# Side-chain swaps in a nanobody against a Bacillota transposase

The target is a transposase from Bacillota, or possibly one domain of it.

Target sequence: MKWDQIRNQYPERWVLVEALSAYSMNHKRNIEEMSVIAGYTNPKEAWSSYKNLHLLEPTRELYVFYTGNDYIEVIEQPFTGIRGLQ

Starting nanobody, numbered sequentially along the chain: EVQLQASGGGLVQAGGSLRLSCAASGRTSFIYAMAWFRQAPGKEREFVTAITWSSGKTSYTDSVKGRFTISRDNAKNTVYLEMNSLKPEDTAVYYCATLPKGFVTNTYNERNYVYWGQGTQVTVSS

All structures and effects reported here come from computational prediction, not from measurement.

## 1. S55N/K101I

In the starting nanobody, the first template, CDR2 Ser55 has no lasting target contact. CDR3 Lys101 lies against the target's helical residues Trp47, Tyr50 and His54, hydrogen-bonding to the last. In predicted binding, S55N/K101I has the advantage over the template and replaces it.

Asn55 hydrogen-bonds to target Gln77, while Ile101 keeps Trp47 and Tyr50 but releases His54. Binder Lys57 now meets target Gln86, and binder Val104 reaches target Gly84 and Leu85. A longer polar group at 55 and a hydrocarbon beside the aromatic rings are both plausible gains, but their effects cannot be separated.

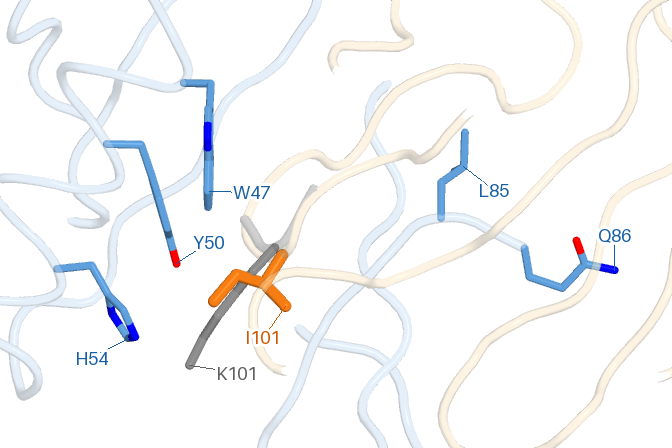
K101I is shown with target Trp47, Tyr50 and His54, with the old side chain gray, the new one orange and the target's residues blue. The close-ups each come from a single predicted structure, whose polar contacts are dashed; a bond that most other predictions lack is treated as absent in the text.

## 2. R27S

Arg27, in CDR1, only grazes target Leu55. R27S is predicted to hurt binding, so the template stands.

Ser27 makes no lasting contact. CDR3 gains some contacts, including with target Asn69 and Tyr66, but loses others, notably the backbone hydrogen bond from binder Val104 to target Val64. The cost may therefore be indirect, since the arginine's own contact seems too faint to explain it.

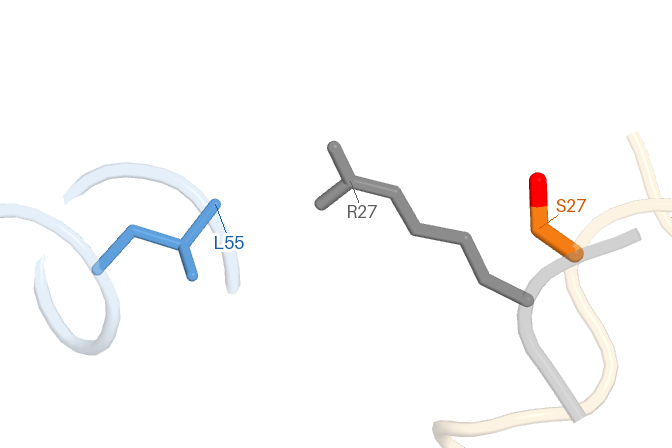
R27S is shown with target Leu55.

## 3. Y32P

CDR1 Tyr32 rests on Ile82, Arg83 and Gly84, near the target's C-terminus. For the Y32P variant, the predicted strength of binding shrinks sharply, and the swap is dropped.

The binder can no longer be placed reliably. Proline removes the aromatic ring and constrains the backbone, and either change could unsettle the loop.

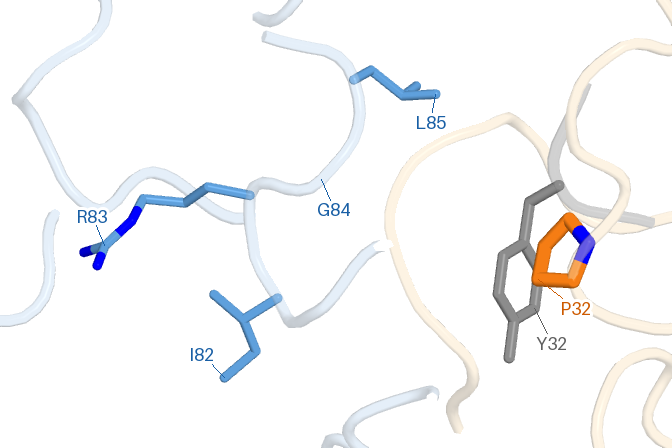
Y32P is shown with target Ile82, Arg83, Gly84 and Leu85.

## 4. N55R/N106L

Binder Asn55 hydrogen-bonds to target Gln77, and CDR3 Asn106 brushes target Asn69 and Leu85. Introduced together, N55R/N106L severely impairs modelled binding, and neither swap is kept.

No dependable complex emerges. Arginine may be too long to preserve the bond to Gln77, or leucine may suit its partly polar surroundings poorly, but the pairing leaves the cause open.

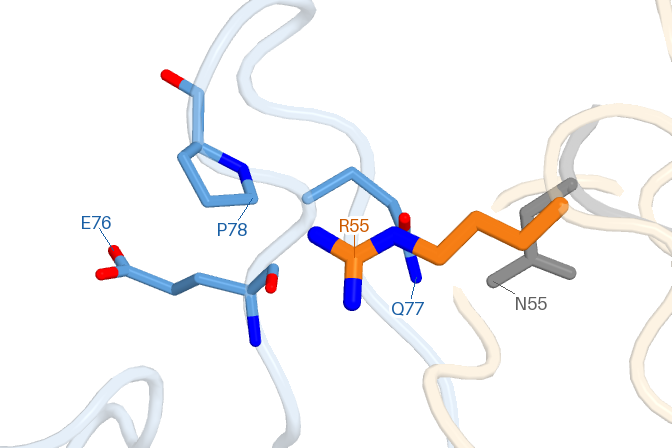
N55R, overlaid on the template's pose, is shown with target Glu76, Gln77 and Pro78.

## 5. N106Y/N109V

In CDR3, Asn106 sits at the fringe of target Asn69 and Leu85, and Asn109 has no persistent partner. Given N106Y/N109V, predicted binding rises, and this design becomes the template.

Tyr106 settles against Leu85, whereas Val109 remains out of contact. Binder Arg111 gains target Tyr66, and binder Thr105 leaves target Phe65. An aromatic ring covering a leucine is an attractive explanation, although Val109 could contribute by shaping the loop.

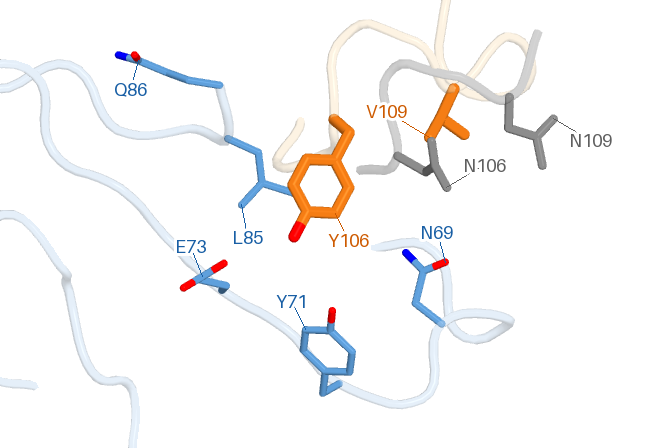
N106Y/N109V is shown with target Asn69, Tyr71, Glu73 and Leu85.

## 6. P100Y/Y113F

CDR3 Pro100 lies against target Trp47, and Tyr113 of the same loop lightly contacts target Pro43. With P100Y/Y113F, the binder's predicted hold is looser, and the template is retained.

Tyr100 still meets Trp47, Phe113 has no stable contact, and the binder shifts. It picks up target His54, Phe65 and Lys28, but binder Tyr32 loses a hydrogen bond to the backbone of target Leu85, and binder Phe103 leaves Pro43. Either swap could drive this apparently unfavorable rearrangement.

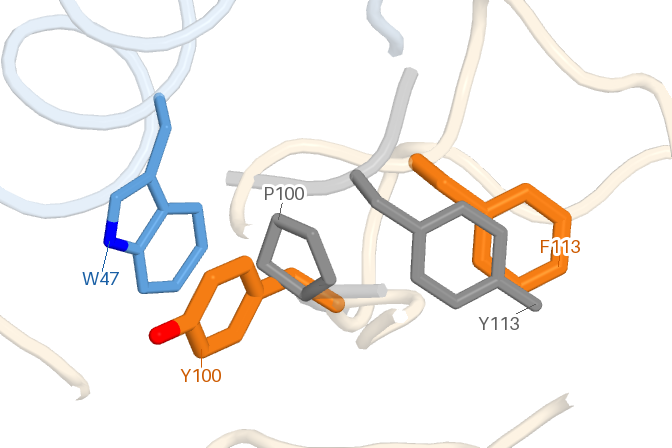
P100Y/Y113F is shown with target Trp47.

## 7. R111Y

CDR3 Arg111 lies along Trp14 and Tyr66, aromatic residues on the target's strands. Between R111Y and the template, predicted binding favors the template by a wide margin.

The variant's placement is uncertain. A flexible cation can lie favorably across aromatic faces, and a rigid, neutral tyrosine probably cannot reproduce that fit.

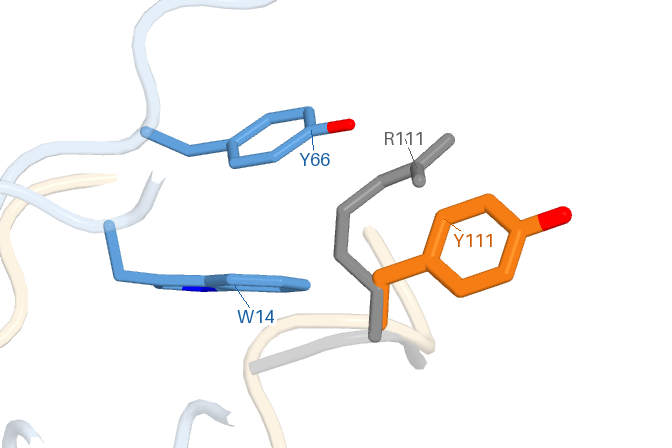
R111Y is shown with target Trp14 and Tyr66.

## 8. S54G/G102E

CDR2 Ser54 hydrogen-bonds to target Gln77, and CDR3 Gly102 pairs backbone to backbone with Val64 on a target strand. S54G/G102E is computed to hurt binding badly and is discarded.

The prediction settles on no clear arrangement. Glycine at 54 removes the hydroxyl, while glutamate at 102 adds bulk and charge where the main chains come close. Crowding at 102 is plausible, but neither swap is tested alone.

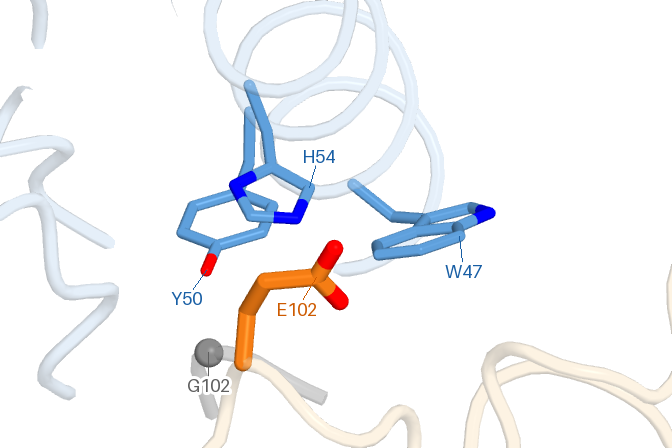
G102E, overlaid on the template's pose, is shown with target Trp47, Tyr50 and His54.

## 9. F30R

CDR1 Phe30 covers the target's helical residues Trp47, Lys51 and Leu55. For the F30R variant, the expected strength of binding falls steeply, leaving the template in place.

No trustworthy binding geometry remains. The swap takes a nonpolar ring from a largely hydrophobic patch and brings positive charge toward Lys51, both likely penalties.

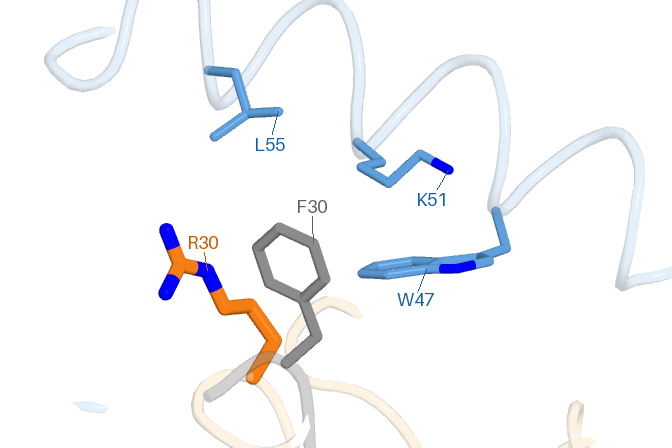
F30R, overlaid on the template's pose, is shown with target Trp47, Lys51 and Leu55.

## 10. R111K

Binder Arg111 contacts the rings of target Trp14 and Tyr66. R111K impairs predicted binding and is not adopted.

Lys111 keeps both neighbors and even hydrogen-bonds to Tyr66, so the contacts do not account for the decline. Lysine does cost less than tyrosine did, which suggests that a flexible cation helps and that arginine's flat guanidinium group suits these rings best.

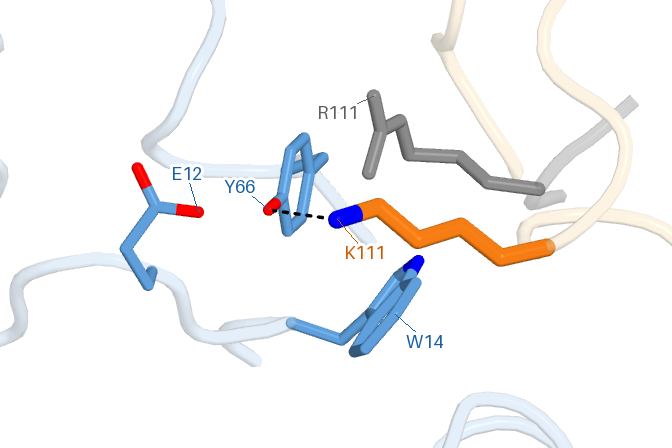
R111K is shown with target Glu12, Trp14 and Tyr66.

## 11. Y32F

In the current template, binder Tyr32 rests on target Ile82 and hydrogen-bonds to the backbone of target Leu85. Given Y32F, computed binding rises, and the swap enters the template.

Phe32 only skims target Arg83, Leu85 and Gln86, while binder Phe103 gains target Trp14. The weaker local contacts do not explain the gain. Taken with Y32P, the result suggests that the ring is useful here and the hydroxyl dispensable.

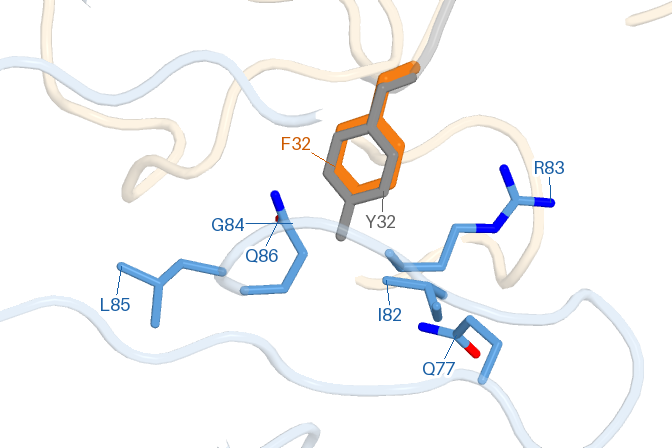
Y32F is shown with target Ile82, Arg83, Gly84, Leu85 and Gln86.

## 12. Y115R

CDR3 Tyr115 both lies against target Trp47 and hydrogen-bonds to it. Y115R leaves the binder's predicted hold far looser and is set aside.

The model finds no convincing complex. Arginine gives up the phenolic ring and places a positive charge near target Lys44, which may explain why it fails beside this tryptophan although it serves beside Trp14.

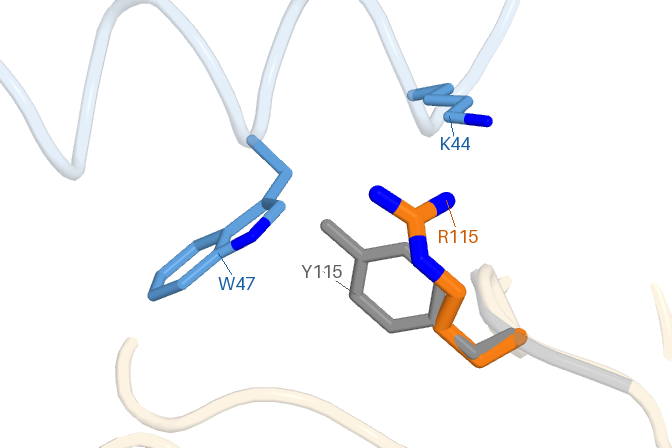
Y115R, overlaid on the template's pose, is shown with target Lys44 and Trp47.

## 13. Y106H/Y115F

Binder Tyr106 leans on target Leu85, and binder Tyr115 makes ring contact and a hydrogen bond with target Trp47. Against Y106H/Y115F, the template holds a large advantage in predicted binding and is kept.

His106 trades Leu85 for a hydrogen-bonded contact with target Glu73. Phe115 stays against Trp47 without the hydrogen bond, and binder Phe103 loses target Trp14. The new polar contact apparently fails to offset these losses, but the cost cannot be assigned to one swap.

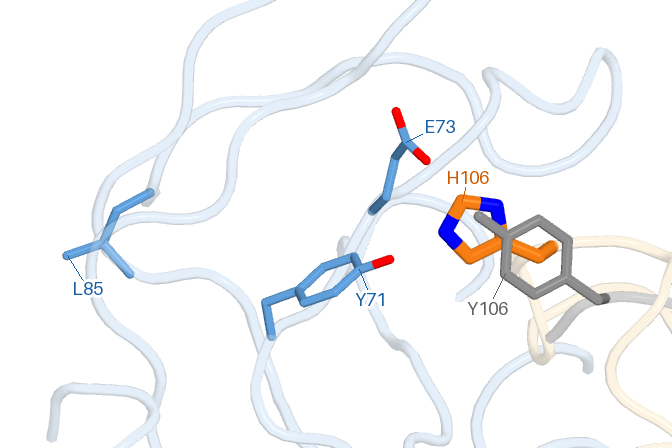
Y106H is shown with target Tyr71, Glu73 and Leu85.

## 14. F103I

CDR3 Phe103 sits among target Trp14, Pro43, Ala46, Trp47 and Val64, between helix and strands. F103I neither helps nor hurts predicted binding appreciably, and the template keeps phenylalanine.

Ile103 retains only Trp47 and Val64. Binder Ile101 leaves target Trp47 and Tyr50, and the salt bridge from framework Glu1 to target Lys51 disappears. Meanwhile, binder Phe32 gains target Gly84 and Leu85, and binder Ser54 bonds to target Gln77. The pocket seems to accept a smaller hydrophobe, perhaps because these gains compensate.

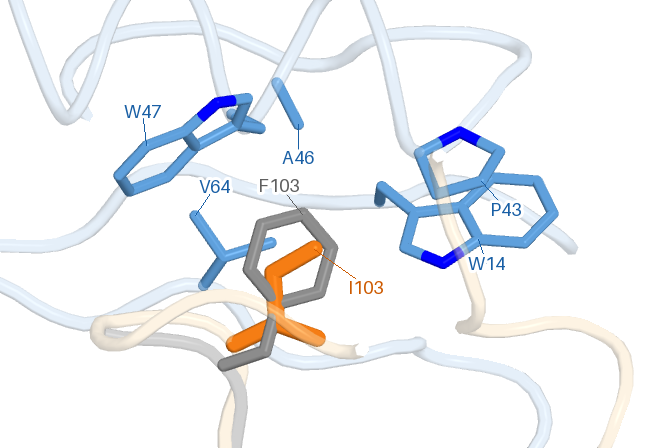
F103I is shown with target Trp14, Pro43, Ala46, Trp47 and Val64.

## 15. Y106Q

The ring of binder Tyr106 contacts target Leu85. For the Y106Q variant, the modelled strength of binding shrinks greatly, so tyrosine stays.

The binder's position becomes unreliable. Glutamine presumably offers Leu85 less nonpolar surface. However, earlier templates tolerated the similar asparagine, so the size of the loss is not fully explained.

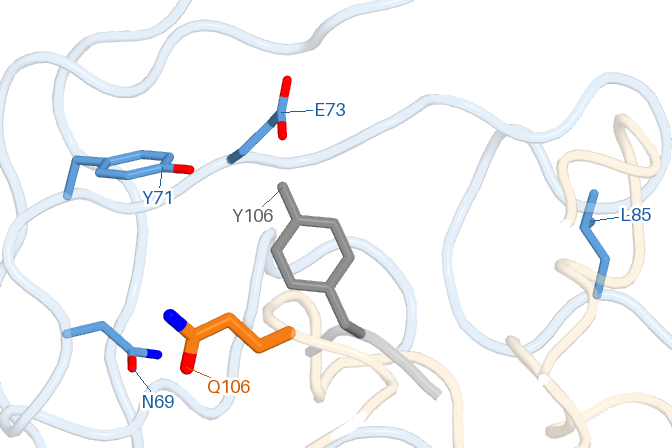
Y106Q is shown with target Asn69, Tyr71, Glu73 and Leu85.

## 16. P100F

Binder Pro100 abuts target Trp47. When introduced alone, P100F improves predicted binding, and the design becomes the template.

Phe100 keeps that partner, while binder Tyr115 gives up its ring contact with Trp47 and binder Phe103 leaves target Ala46. A broader nonpolar face may cover the tryptophan better. The decline with tyrosine in design 6 could then reflect its hydroxyl, the accompanying Y113F or the different template.

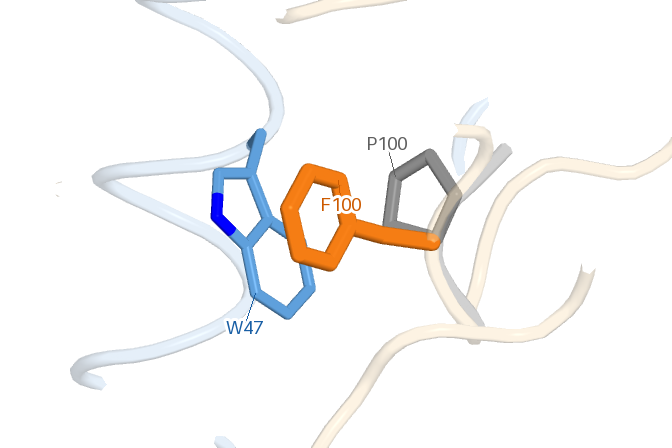
P100F is shown with target Trp47.

## 17. Y106D

In this template, binder Tyr106 makes only glancing contact with target Glu73 and Gln86. Given Y106D, predicted binding drops steeply, and the swap is rejected.

Asp106 puts a negative charge close to Glu73, and the binder moves. Its Phe32 and Ile101 reach target Gln77 and Leu85, respectively, but its Val104 loses the backbone bond to target Val64. Repulsion probably adds to the cost of removing the ring, a removal that was already damaging with neutral glutamine.

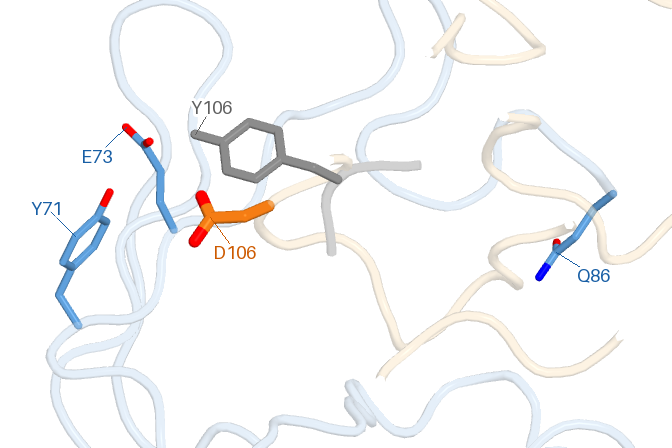
Y106D is shown with target Tyr71, Glu73 and Gln86.

## 18. F30I

Binder Phe30 now spans target Trp47 and Leu55. With F30I, the binder's expected hold is much looser, and the template is unchanged.

Ile30 reaches Trp47 but not Leu55, and binder Ile101 loses target Tyr50. Since arginine also fares poorly, the position appears to need the ring's breadth as well as its hydrophobicity.

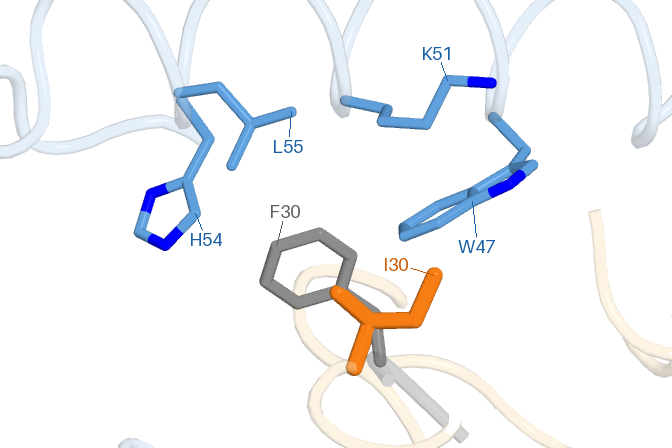
F30I is shown with target Trp47, Lys51, His54 and Leu55.

## 19. V114L

CDR3 Val114 nestles against the target's helical residues Pro43, Lys44 and Trp47. Comparing V114L with the template, predicted binding strongly favors the template, which is retained.

Leu114 keeps Pro43 and Trp47 but loses Lys44, and the binder is displaced. Its Val104 leaves target Phe65 and Val74 and moves its backbone bond from target Val64 to Ile75. The longer side chain probably overfills a snug site, disturbing the strand pairing.

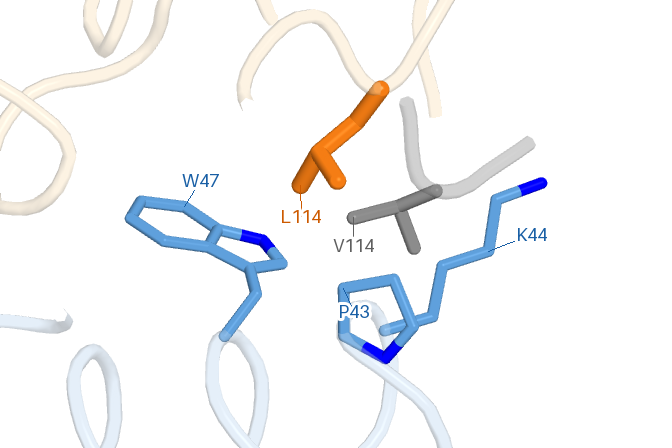
V114L is shown with target Pro43, Lys44 and Trp47.

## The final design and what the target favors

The best overall is design 16, which carries Y32F/S55N/P100F/K101I/N106Y/N109V. It is predicted to bind far better than the starting nanobody, with a confidently modelled interface.

Final sequence: EVQLQASGGGLVQAGGSLRLSCAASGRTSFIFAMAWFRQAPGKEREFVTAITWSNGKTSYTDSVKGRFTISRDNAKNTVYLEMNSLKPEDTAVYYCATLFIGFVTYTYVERNYVYWGQGTQVTVSS

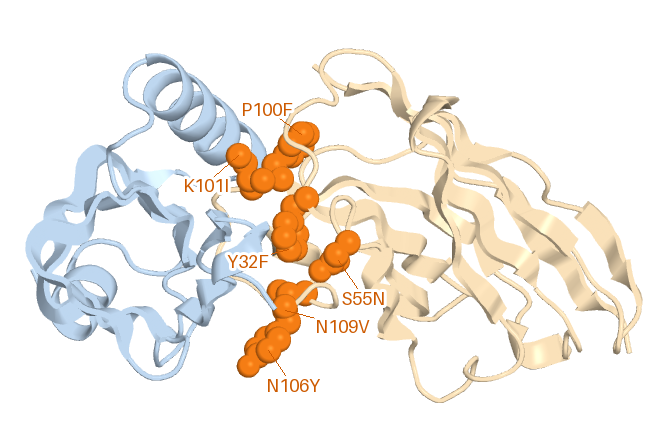
The whole final complex is shown with the target pale blue, the binder pale orange and the side chains that differ from the start as orange spheres.

The predictions favor a largely nonpolar surface around target Trp47. On the binder, this means phenylalanine at 30 and 100, a compact valine at 114, and a hydrophobe at 103, where phenylalanine and isoleucine perform alike. Ile101 fits against target Trp47 and Tyr50, although it was introduced only alongside Asn55.

They also favor preserving the backbone pairing of binder Gly102 and Val104 with target Val64, with the Val104 side chain against target Tyr63, Phe65 and Val74. Nearby, arginine is preferred at binder position 111 for target Trp14 and Tyr66, while binder Asn112 hydrogen-bonds to Trp14. At the margins, the binder does best with phenylalanine at 32, tyrosine at 106 and 115, and arginine at 27, though the final contacts only partly explain these preferences and Arg27 lies near the like-charged target Lys51.

The predictions argue against arginine at binder positions 30 and 115, near the target's lysines, and against aspartate at 106, beside target Glu73. They also disfavor proline at 32, glutamine at 106, and even conservative swaps that alter shape at 30, 111 or 114.